Reshaping a helical minibinder against a Collinsella glucose transport protein

The starting design was a 63-residue minibinder that laid two helices against the glucose-specific PTS system EIICBA component from Collinsella, or possibly one domain of it. All structures and outcomes here were computed predictions, with no experimental measurement behind them.

Target sequence: MGFLSNLFGGKTSEVEQSATEDGRTAEASPQAAPVATVLCPVSGTVMDISEVNDPVFAGKAMGDGIAIVPSEGVLVAPISGTVEALFPTGHALAIKDEAGMGVMLHIGIDTVDMKGDGFIARIAQGDRVEAGQILVEFDREKIAAAGFEDTTMMVVTELGSDLSLAKCPAGAVSRGDVVLSLVR

Starting binder: QRELRRALMKYIERLMERLMEPIEEVEESGDDDDEEDRERIEAYKRFLEVMARIFERFLERQQ

Here is the predicted structure of the unmutated complex.
Amino acid sequence: MGFLSNLFGGKTSEVEQSATEDGRTAEASPQAAPVATVLCPVSGTVMDISEVNDPVFAGKAMGDGIAIVPSEGVLVAPISGTVEALFPTGHALAIKDEAGMGVMLHIGIDTVDMKGDGFIARIAQGDRVEAGQILVEFDREKIAAAGFEDTTMMVVTELGSDLSLAKCPAGAVSRGDVVLSLVR
Amino acid sequence: QRELRRALMKYIERLMERLMEPIEEVEESGDDDDEEDRERIEAYKRFLEVMARIFERFLERQQ
């Protein structure tokens, strides 16, 4: 149960609201209102970033976050903001919102070596994007045929010093689900 | 800590090499489209700026 019910907004609260007494959800509100939420960027199976087969990401050198083994080749924006950087190959990008939160998305492990083969960016560097907007389409068969994992990493690279991350539990997720909450 | 810092630096160096590879090829040939070169250079600069901030944040967490 952990942090599920309060930190992932309406989805988790609605499920946990089966315990709503007749008339109200008790004190979920004091910590249930995260400063911001981060959407699942790709459907698949989520794991903690510490479990990925990449020591830089697993060590959280890039930031804390999650990874997803994708079931579909469609990456969407996890937050609304500006595409601050898009790697020319299309496998990695960074988005920054108006509050200064930075998120980096990295499709696959070592996939920079594919030199863009199998990646189609639908946005450009500098573009404004809305959460849920398609960013990159990627060919999971090409990634696998080239010998790479398609595990997709999402890390928070810029976070206010008074904030921390609450993460969804491991398991199946759909793009657009809330998977991270920023909490004070 | 020191191992993770080295790994991050190597990661950044690797990304820089991949970005520079097309630029070096263009300069060597001398025939490429100036507009495409400008776009690649801009992408390179922006990614370096993001990576520098990531490295700075990493160092702050080591404190």
């Amino acid at each position: 149960m952990g942090f599920l019910s309060n930190l992932f907004g309406g989805k988790t609260s609605e499920v946990e609201q089966s315990a709503t007494e007749d008339g109200r959800t008790a004190e979920a509100s004091p910590q249930a209102a995260p400063v911001a939420t981060v959407l699942c960027p790709v459907s698949g199976t989520v794991m903690d970033i510490s479990e990925v087969n990449d020591p830089v990401f697993a060590g959280k050198a890039m930031g804390d976050g999650i990874a997803i083994v994708p079931s579909e080749g469609v990456l969407v924006a996890p937050i609304s903001g500006t595409v601050e950087a898009l790697f020319p190959t299309g496998h990695a990008l960074a988005i920054k919102d108006e509050a200064g939160m930075g998120v980096m998305l990295h499709i696959g492990i070592d996939t920079v070596d594919m030199k863009g083969d199998g990646f189609i960016a639908r946005i450009a560097q500098g573009d404004r994007v809305e959460a849920g907007q398609i960013l990159v389409e990627f060919d999971r068969e090409k990634i696998a045929a080239a010998g790479f994992e398609d595990t997709t990493m999402m890390v928070v690279t810029e976070l206010g010093s008074d904030l921390s991350l609450a993460k969804c539990p491991a398991g199946a997720v759909s793009r657009g689900d809330v998977v991270l909450s920023l909490v004070r | 800590q020191r191992e993770l810092r080295r790994a991050l630096m190597k990661y950044i160096e690797r990304l820089m090499e991949r970005l520079m590879e097309p630029i070096e090829e263009v300069e060597e040939s001398g025939d490429d489209d100036d507009e495409e070169d400008r776009e690649r250079i801009e992408a390179y600069k922006r990614f370096l700026e993001v990576m520098a901030r990531i490295f700075e944040r990493f160092l702050e967490r080591q404190q």

The binder's first helix ran from the target's Ala61, past Phe57 and Met62, to Phe87 and Val112, with salt bridges to Asp110, Asp113 and Lys115. Its second helix covered target residues Glu84 to Phe87 and reached Thr157 and Glu158. This design was the first lead, and each mutant was built on the current lead.

1. For leucine 4 to proline, leucine 15 to valine, glutamate 21 to alanine and arginine 57 to serine, the prediction was sharply reduced binding. No reliable pose emerged. The leucines had covered the target's Gly59, Ala61, Phe87 and Val112, and the charged residues had paired with its Lys115 and Glu158. Proline may also have disturbed the first helix.

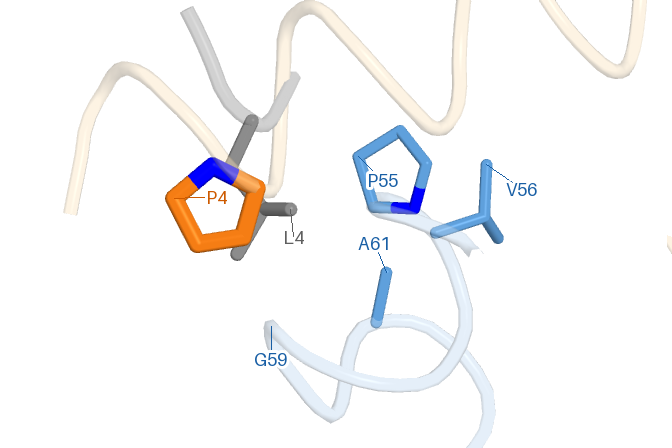
Leucine 4 to proline near target Gly59 and Ala61, with the old side chain gray, the new one orange and target residues blue. In every panel, a dashed line is a polar contact in that particular model; the text goes by what most predictions agree on, which may be fewer bonds.

2. The mutant carrying leucine 4 to tyrosine, leucine 15 to methionine, phenylalanine 47 to methionine and phenylalanine 58 to asparagine was predicted to be a much weaker binder. Its placement was uncertain. The binder's Phe47 had rested on target Ala85, Leu86 and Phe87, and its Phe58 on Ala61, so flexible or polar substitutes plausibly packed less well.

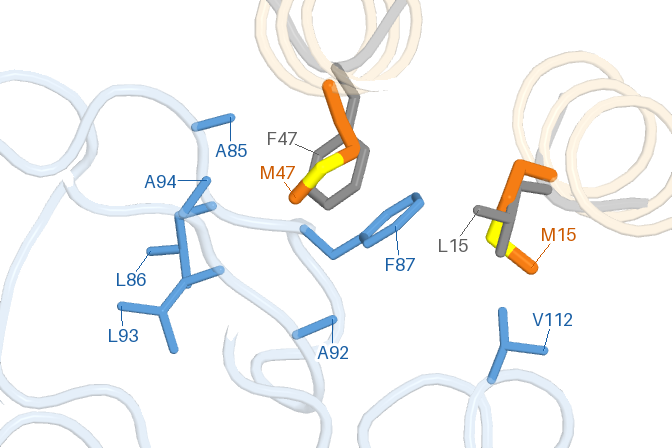
Phenylalanine 47 and leucine 15 to methionine, near target Ala85, Phe87 and Val112.

3. Adding alanine 43 to asparagine, arginine 46 to glutamine and isoleucine 54 to leucine was expected to weaken binding greatly. The model could not dock it convincingly. The binder's Ala43 had grazed target Gln125, Arg46 had leaned on it, and Ile54 had fitted against target Met62 and Thr157. Leucine branches differently, which might have spoiled that fit.

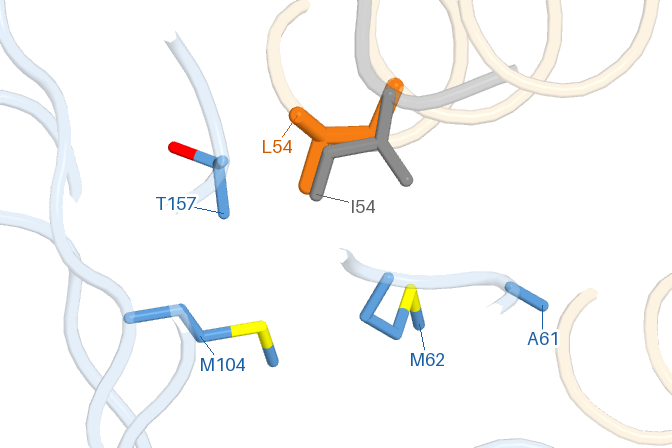
Isoleucine 54 to leucine beside target Met62 and Thr157.

4. With leucine 8 to phenylalanine, tyrosine 11 to phenylalanine and arginine 18 to valine in place, the binder outperformed the current lead in the prediction and replaced it. Its Phe8 reached target Met62 as well as Ala61. Phe11 packed against target His106, to which the tyrosine had hydrogen bonded, and Val18 stayed on target Val112. Salt bridges from binder positions 14 and 18 to Asp110 and Asp113, respectively, disappeared, so nonpolar packing may have outweighed them.

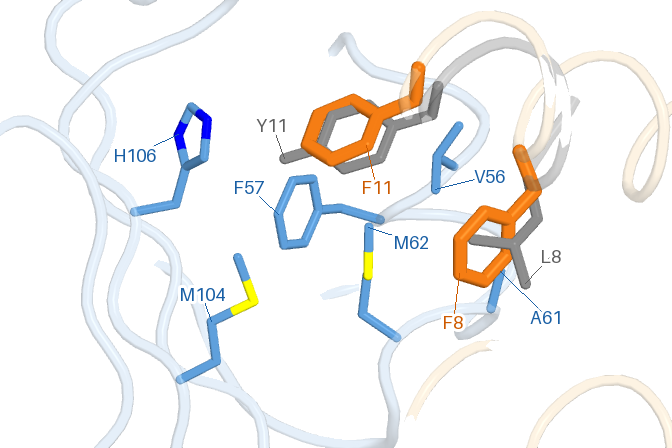
Tyrosine 11 and leucine 8 to phenylalanine, near target Phe57, Ala61, Met62 and His106.

5. The call for glutamate 21 to glutamine, arginine 53 to tryptophan and arginine 57 to tyrosine was a steep fall in predicted binding. No dependable pose remained. Both arginines had paired with target Glu158, Arg53 also with Glu84, and the glutamate with Lys115. Neutral replacements could not make those salt bridges.

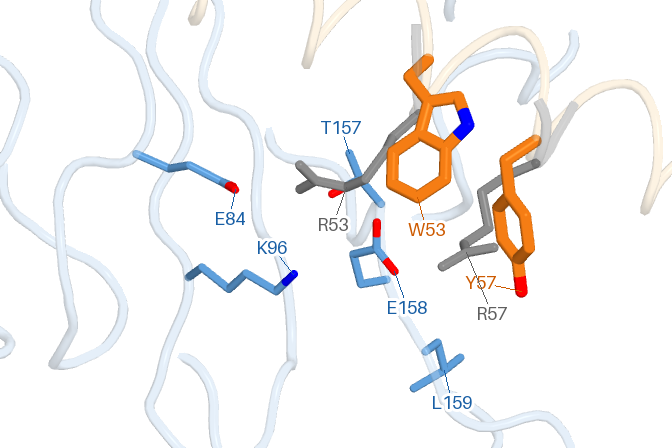
Arginine 53 to tryptophan and arginine 57 to tyrosine, laid onto the earlier pose near target Glu84 and Glu158.

6. Phenylalanine 11 to tyrosine, tyrosine 44 to phenylalanine and valine 50 to threonine gave a weaker predicted binder than the current lead. Its Tyr11 hydrogen bonded to target His91 and His106 but gave up packing on Phe57 and Met62. Phe44 gained target Phe87, while the more polar Thr50 only brushed Glu84 and Ala85. Binder residues 4 and 8 also left target Ala61, suggesting a shifted fit.

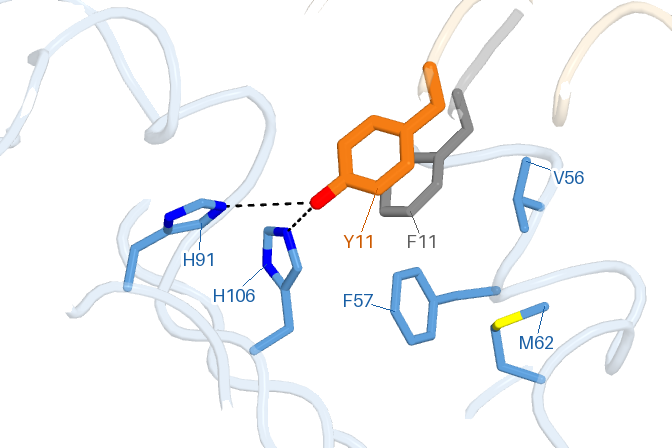
Phenylalanine 11 to tyrosine among target Phe57, Met62, His91 and His106.

7. Introducing phenylalanine 8 to leucine, isoleucine 23 to tryptophan, glutamate 42 to threonine and arginine 53 to tyrosine made predicted binding far weaker. The pose was unresolved. Binder positions 23 and 42 had had little to do with the target, and Leu8 had docked in the starting design, so suspicion fell on losing Arg53's salt bridges.

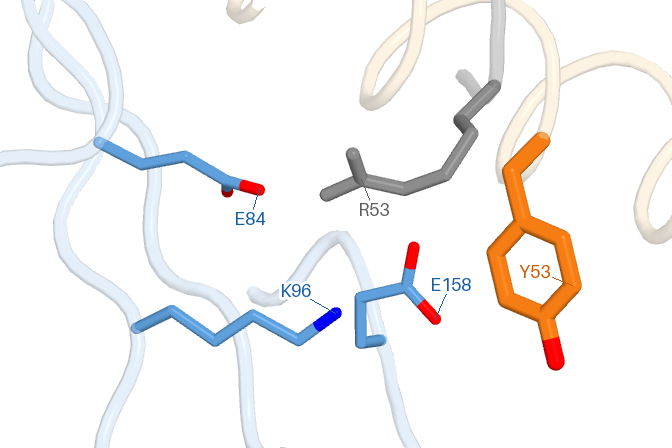
Arginine 53 to tyrosine, laid onto the earlier pose near target Glu84, Lys96 and Glu158.

8. With phenylalanine 8 to threonine, phenylalanine 11 to tyrosine and leucine 15 to glutamate, the binder was predicted to underperform the current lead. Its Thr8 touched target Val56 but lost Met62, and Tyr11 hydrogen bonded to His106. Glu15 traded packing on target Phe87 for a hydrogen bond to His91. Putting a charge on that greasy surface was probably costly.

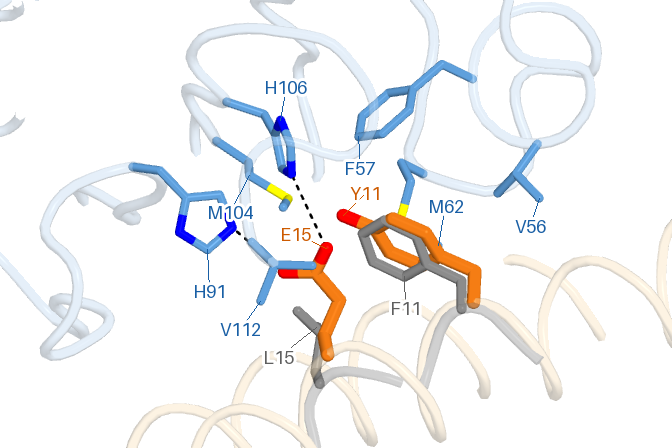
Phenylalanine 11 to tyrosine and leucine 15 to glutamate, near target His91, His106 and Val112.

9. For leucine 4 to alanine, arginine 53 to isoleucine and arginine 57 to tryptophan, computed binding was far down. No trustworthy pose was found. Alanine offered less to cover target Gly59 and Ala61, and hydrophobic side chains were presumably poor partners for the acidic Glu84 and Glu158.

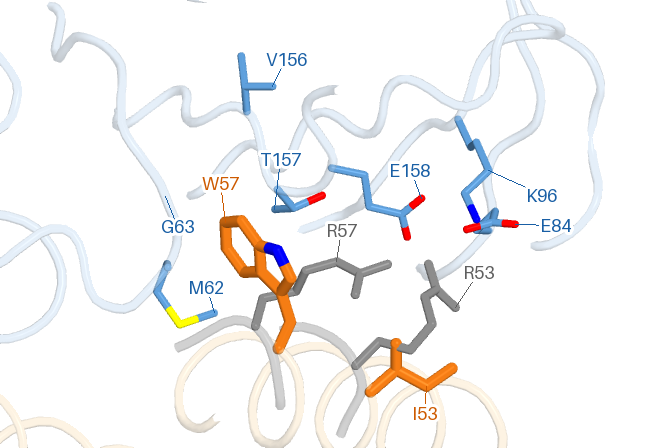
Arginine 57 to tryptophan and arginine 53 to isoleucine, near target Glu84, Thr157 and Glu158.

10. The mutant with glutamate 21 to arginine, tyrosine 44 to phenylalanine, phenylalanine 47 to tyrosine and isoleucine 54 to valine was modelled as a far weaker binder. Docking was inconclusive. Possible causes included a positive charge facing target Lys115, a hydroxyl on the ring that had covered Ala85 and Phe87, and less bulk against Met62.

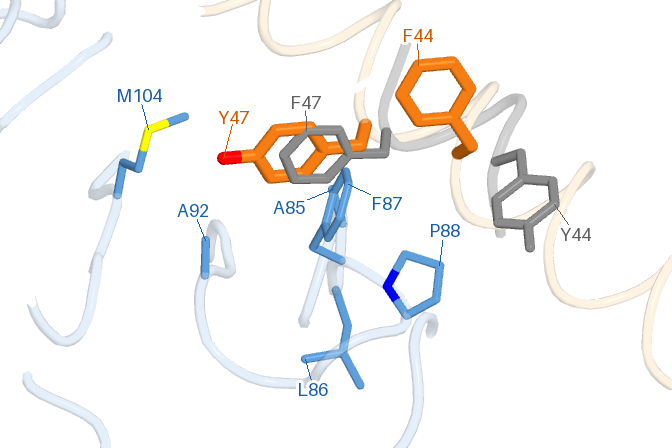
Phenylalanine 47 to tyrosine and tyrosine 44 to phenylalanine, near target Ala85, Phe87 and Pro88.

11. Adding leucine 4 to methionine, isoleucine 54 to valine and arginine 57 to valine was expected to loosen binding considerably. The model settled on no clear pose. The replacements altered packing on target Ala61, Met62 and Thr157 and removed a partner for Glu158, but their effects could not be separated.

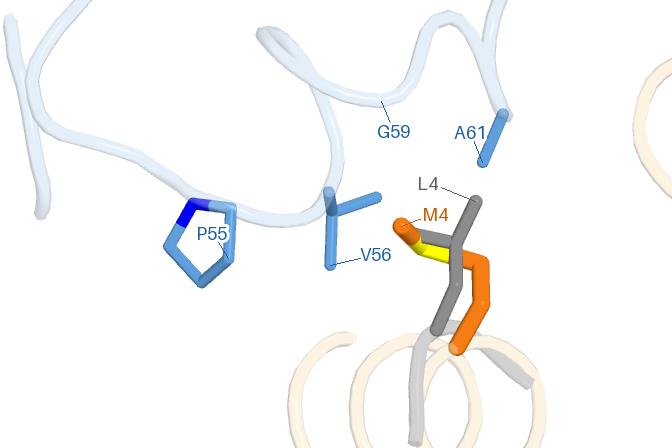
Leucine 4 to methionine beside target Val56, Gly59 and Ala61.

12. With phenylalanine 11 to leucine, arginine 14 to glutamine, alanine 43 to threonine and tyrosine 44 to tryptophan, the binder fell far short of the current lead in the prediction. Its Leu11 merely grazed target Val56, losing Phe57, Met62 and His106. Gln14 made a hydrogen bond to target Asp113 in place of the salt bridge. New packing by Thr43 on Gln125 and Trp44 on Pro88 apparently could not compensate.

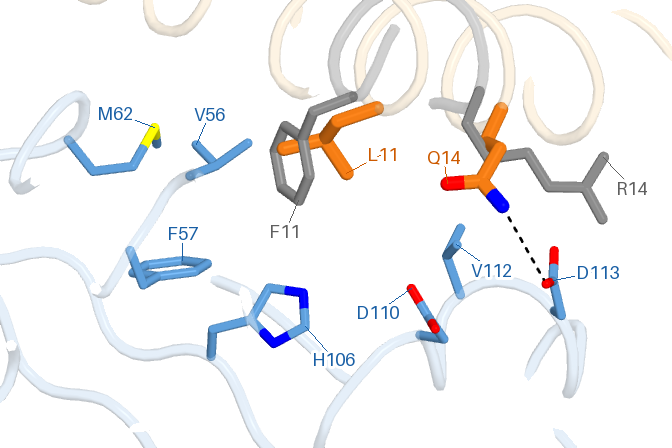
Phenylalanine 11 to leucine and arginine 14 to glutamine, near target Phe57, His106 and Asp113.

13. The call for methionine 20 to glutamine, glutamate 35 to proline, alanine 43 to asparagine and arginine 46 to glutamine was a large rise in predicted binding, making this the current lead. Its Asn43 packed on target Pro88 and hydrogen bonded to Gln125, while Gln46 bonded to the backbone of Glu84 and packed on Ala85. Amides seemed to suit this polar edge, although Gln20 and Pro35, without steady target contacts, could have helped indirectly. The same Asn43 and Gln46 had appeared in mutant 3, hinting that Leu54 or the older background was the trouble there.

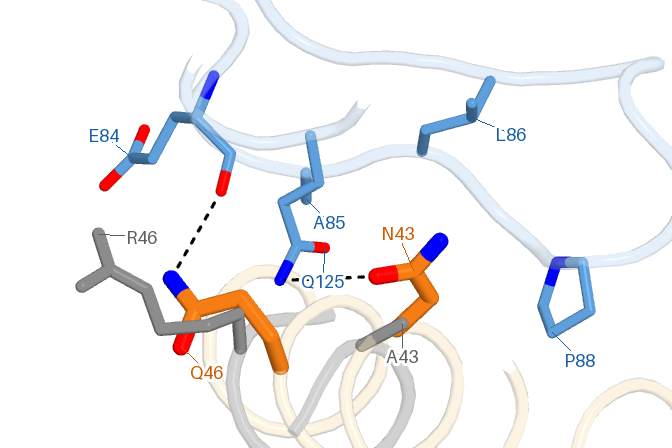
Arginine 46 to glutamine and alanine 43 to asparagine, near target Glu84, Pro88 and Gln125.

14. Alanine 7 to glycine, valine 18 to isoleucine and tyrosine 44 to glutamine produced a much weaker predicted binder. Its Ile18 added contacts with target Phe87 and Lys115, but Gln44 lost Phe87, and the neighboring Gln46 lost its backbone hydrogen bond. The tyrosine ring may have steadied that region, and glycine tends to destabilize helices.

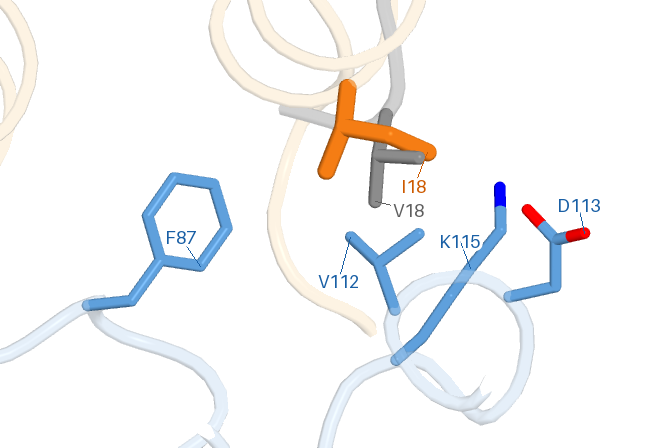
Valine 18 to isoleucine among target Phe87, Val112 and Lys115.

15. Adding arginine 40 to phenylalanine, glutamate 42 to asparagine and arginine 57 to asparagine was expected to tighten binding, and this became the current lead. Its Phe40 packed on target Pro88, as the arginine had, and Asn42 stayed peripheral. Asn57 gave up the salt bridge to target Glu158, which was evidently dispensable here. Binder Phe11 gained Val56 and Val18 gained Lys115, but the contacts did not clearly explain the improvement.

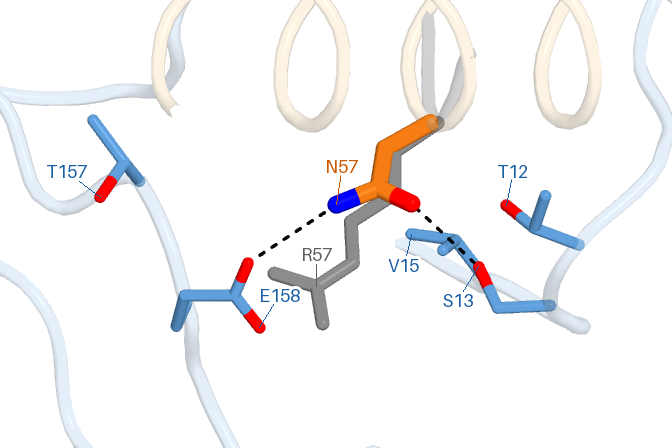
Arginine 57 to asparagine near target Thr157 and Glu158, with the old binder laid onto the new pose.

16. With glutamate 56 to histidine, leucine 59 to methionine, glutamate 60 to leucine and arginine 61 to lysine, the binder roughly matched the current lead in the prediction and was not kept. The first three positions had no steady target contact before or after. Lys61 dropped the arginine's hydrogen bonds to the backbone of target Lys60 and Ala61, at little apparent cost.

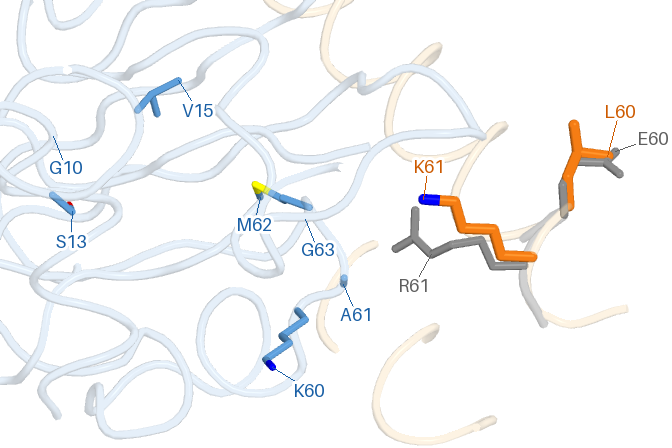
Arginine 61 to lysine and glutamate 60 to leucine, near target Lys60 and Ala61.

The best design was mutant 15, which also carried the replacements from mutants 4 and 13. It was predicted to bind far better than the start, with a confidently modelled interface.

Final binder: QRELRRAFMKFIERLMEVLQEPIEEVEESGDDDDPEDREFINNYKQFLEVMARIFENFLERQQ

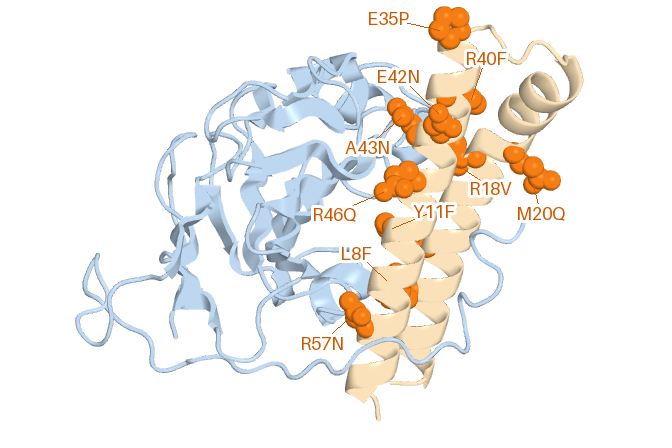
The whole final complex, with the target pale blue, the binder pale orange and side chains that differ from the start as orange spheres.

Because replacements always came in groups, the preferences at single positions remained inferences. The predictions favored a nonpolar binder face, with Leu4, Phe8, Phe11 and Ile54 over the target's Val56, Phe57, Ala61 and Met62, and Leu15, Val18, Tyr44 and Phe47 around its Phe87 and Val112. At the polar edges, they favored binder Asn43 and Gln46 by target Gln125 and the Glu84 backbone, Arg53 by Glu84 and Glu158, and Arg14 by Asp113. The salt bridge from binder position 57 and the hydrogen bonds from position 61 looked optional.

The predictions argued against hydrophobic or aromatic replacements for Arg53, tyrosine or leucine in place of Phe11, and a charge at binder position 15. Even conservative changes to the binder's Leu4, Phe47 or Ile54 appeared only in mutants with much weaker predicted binding.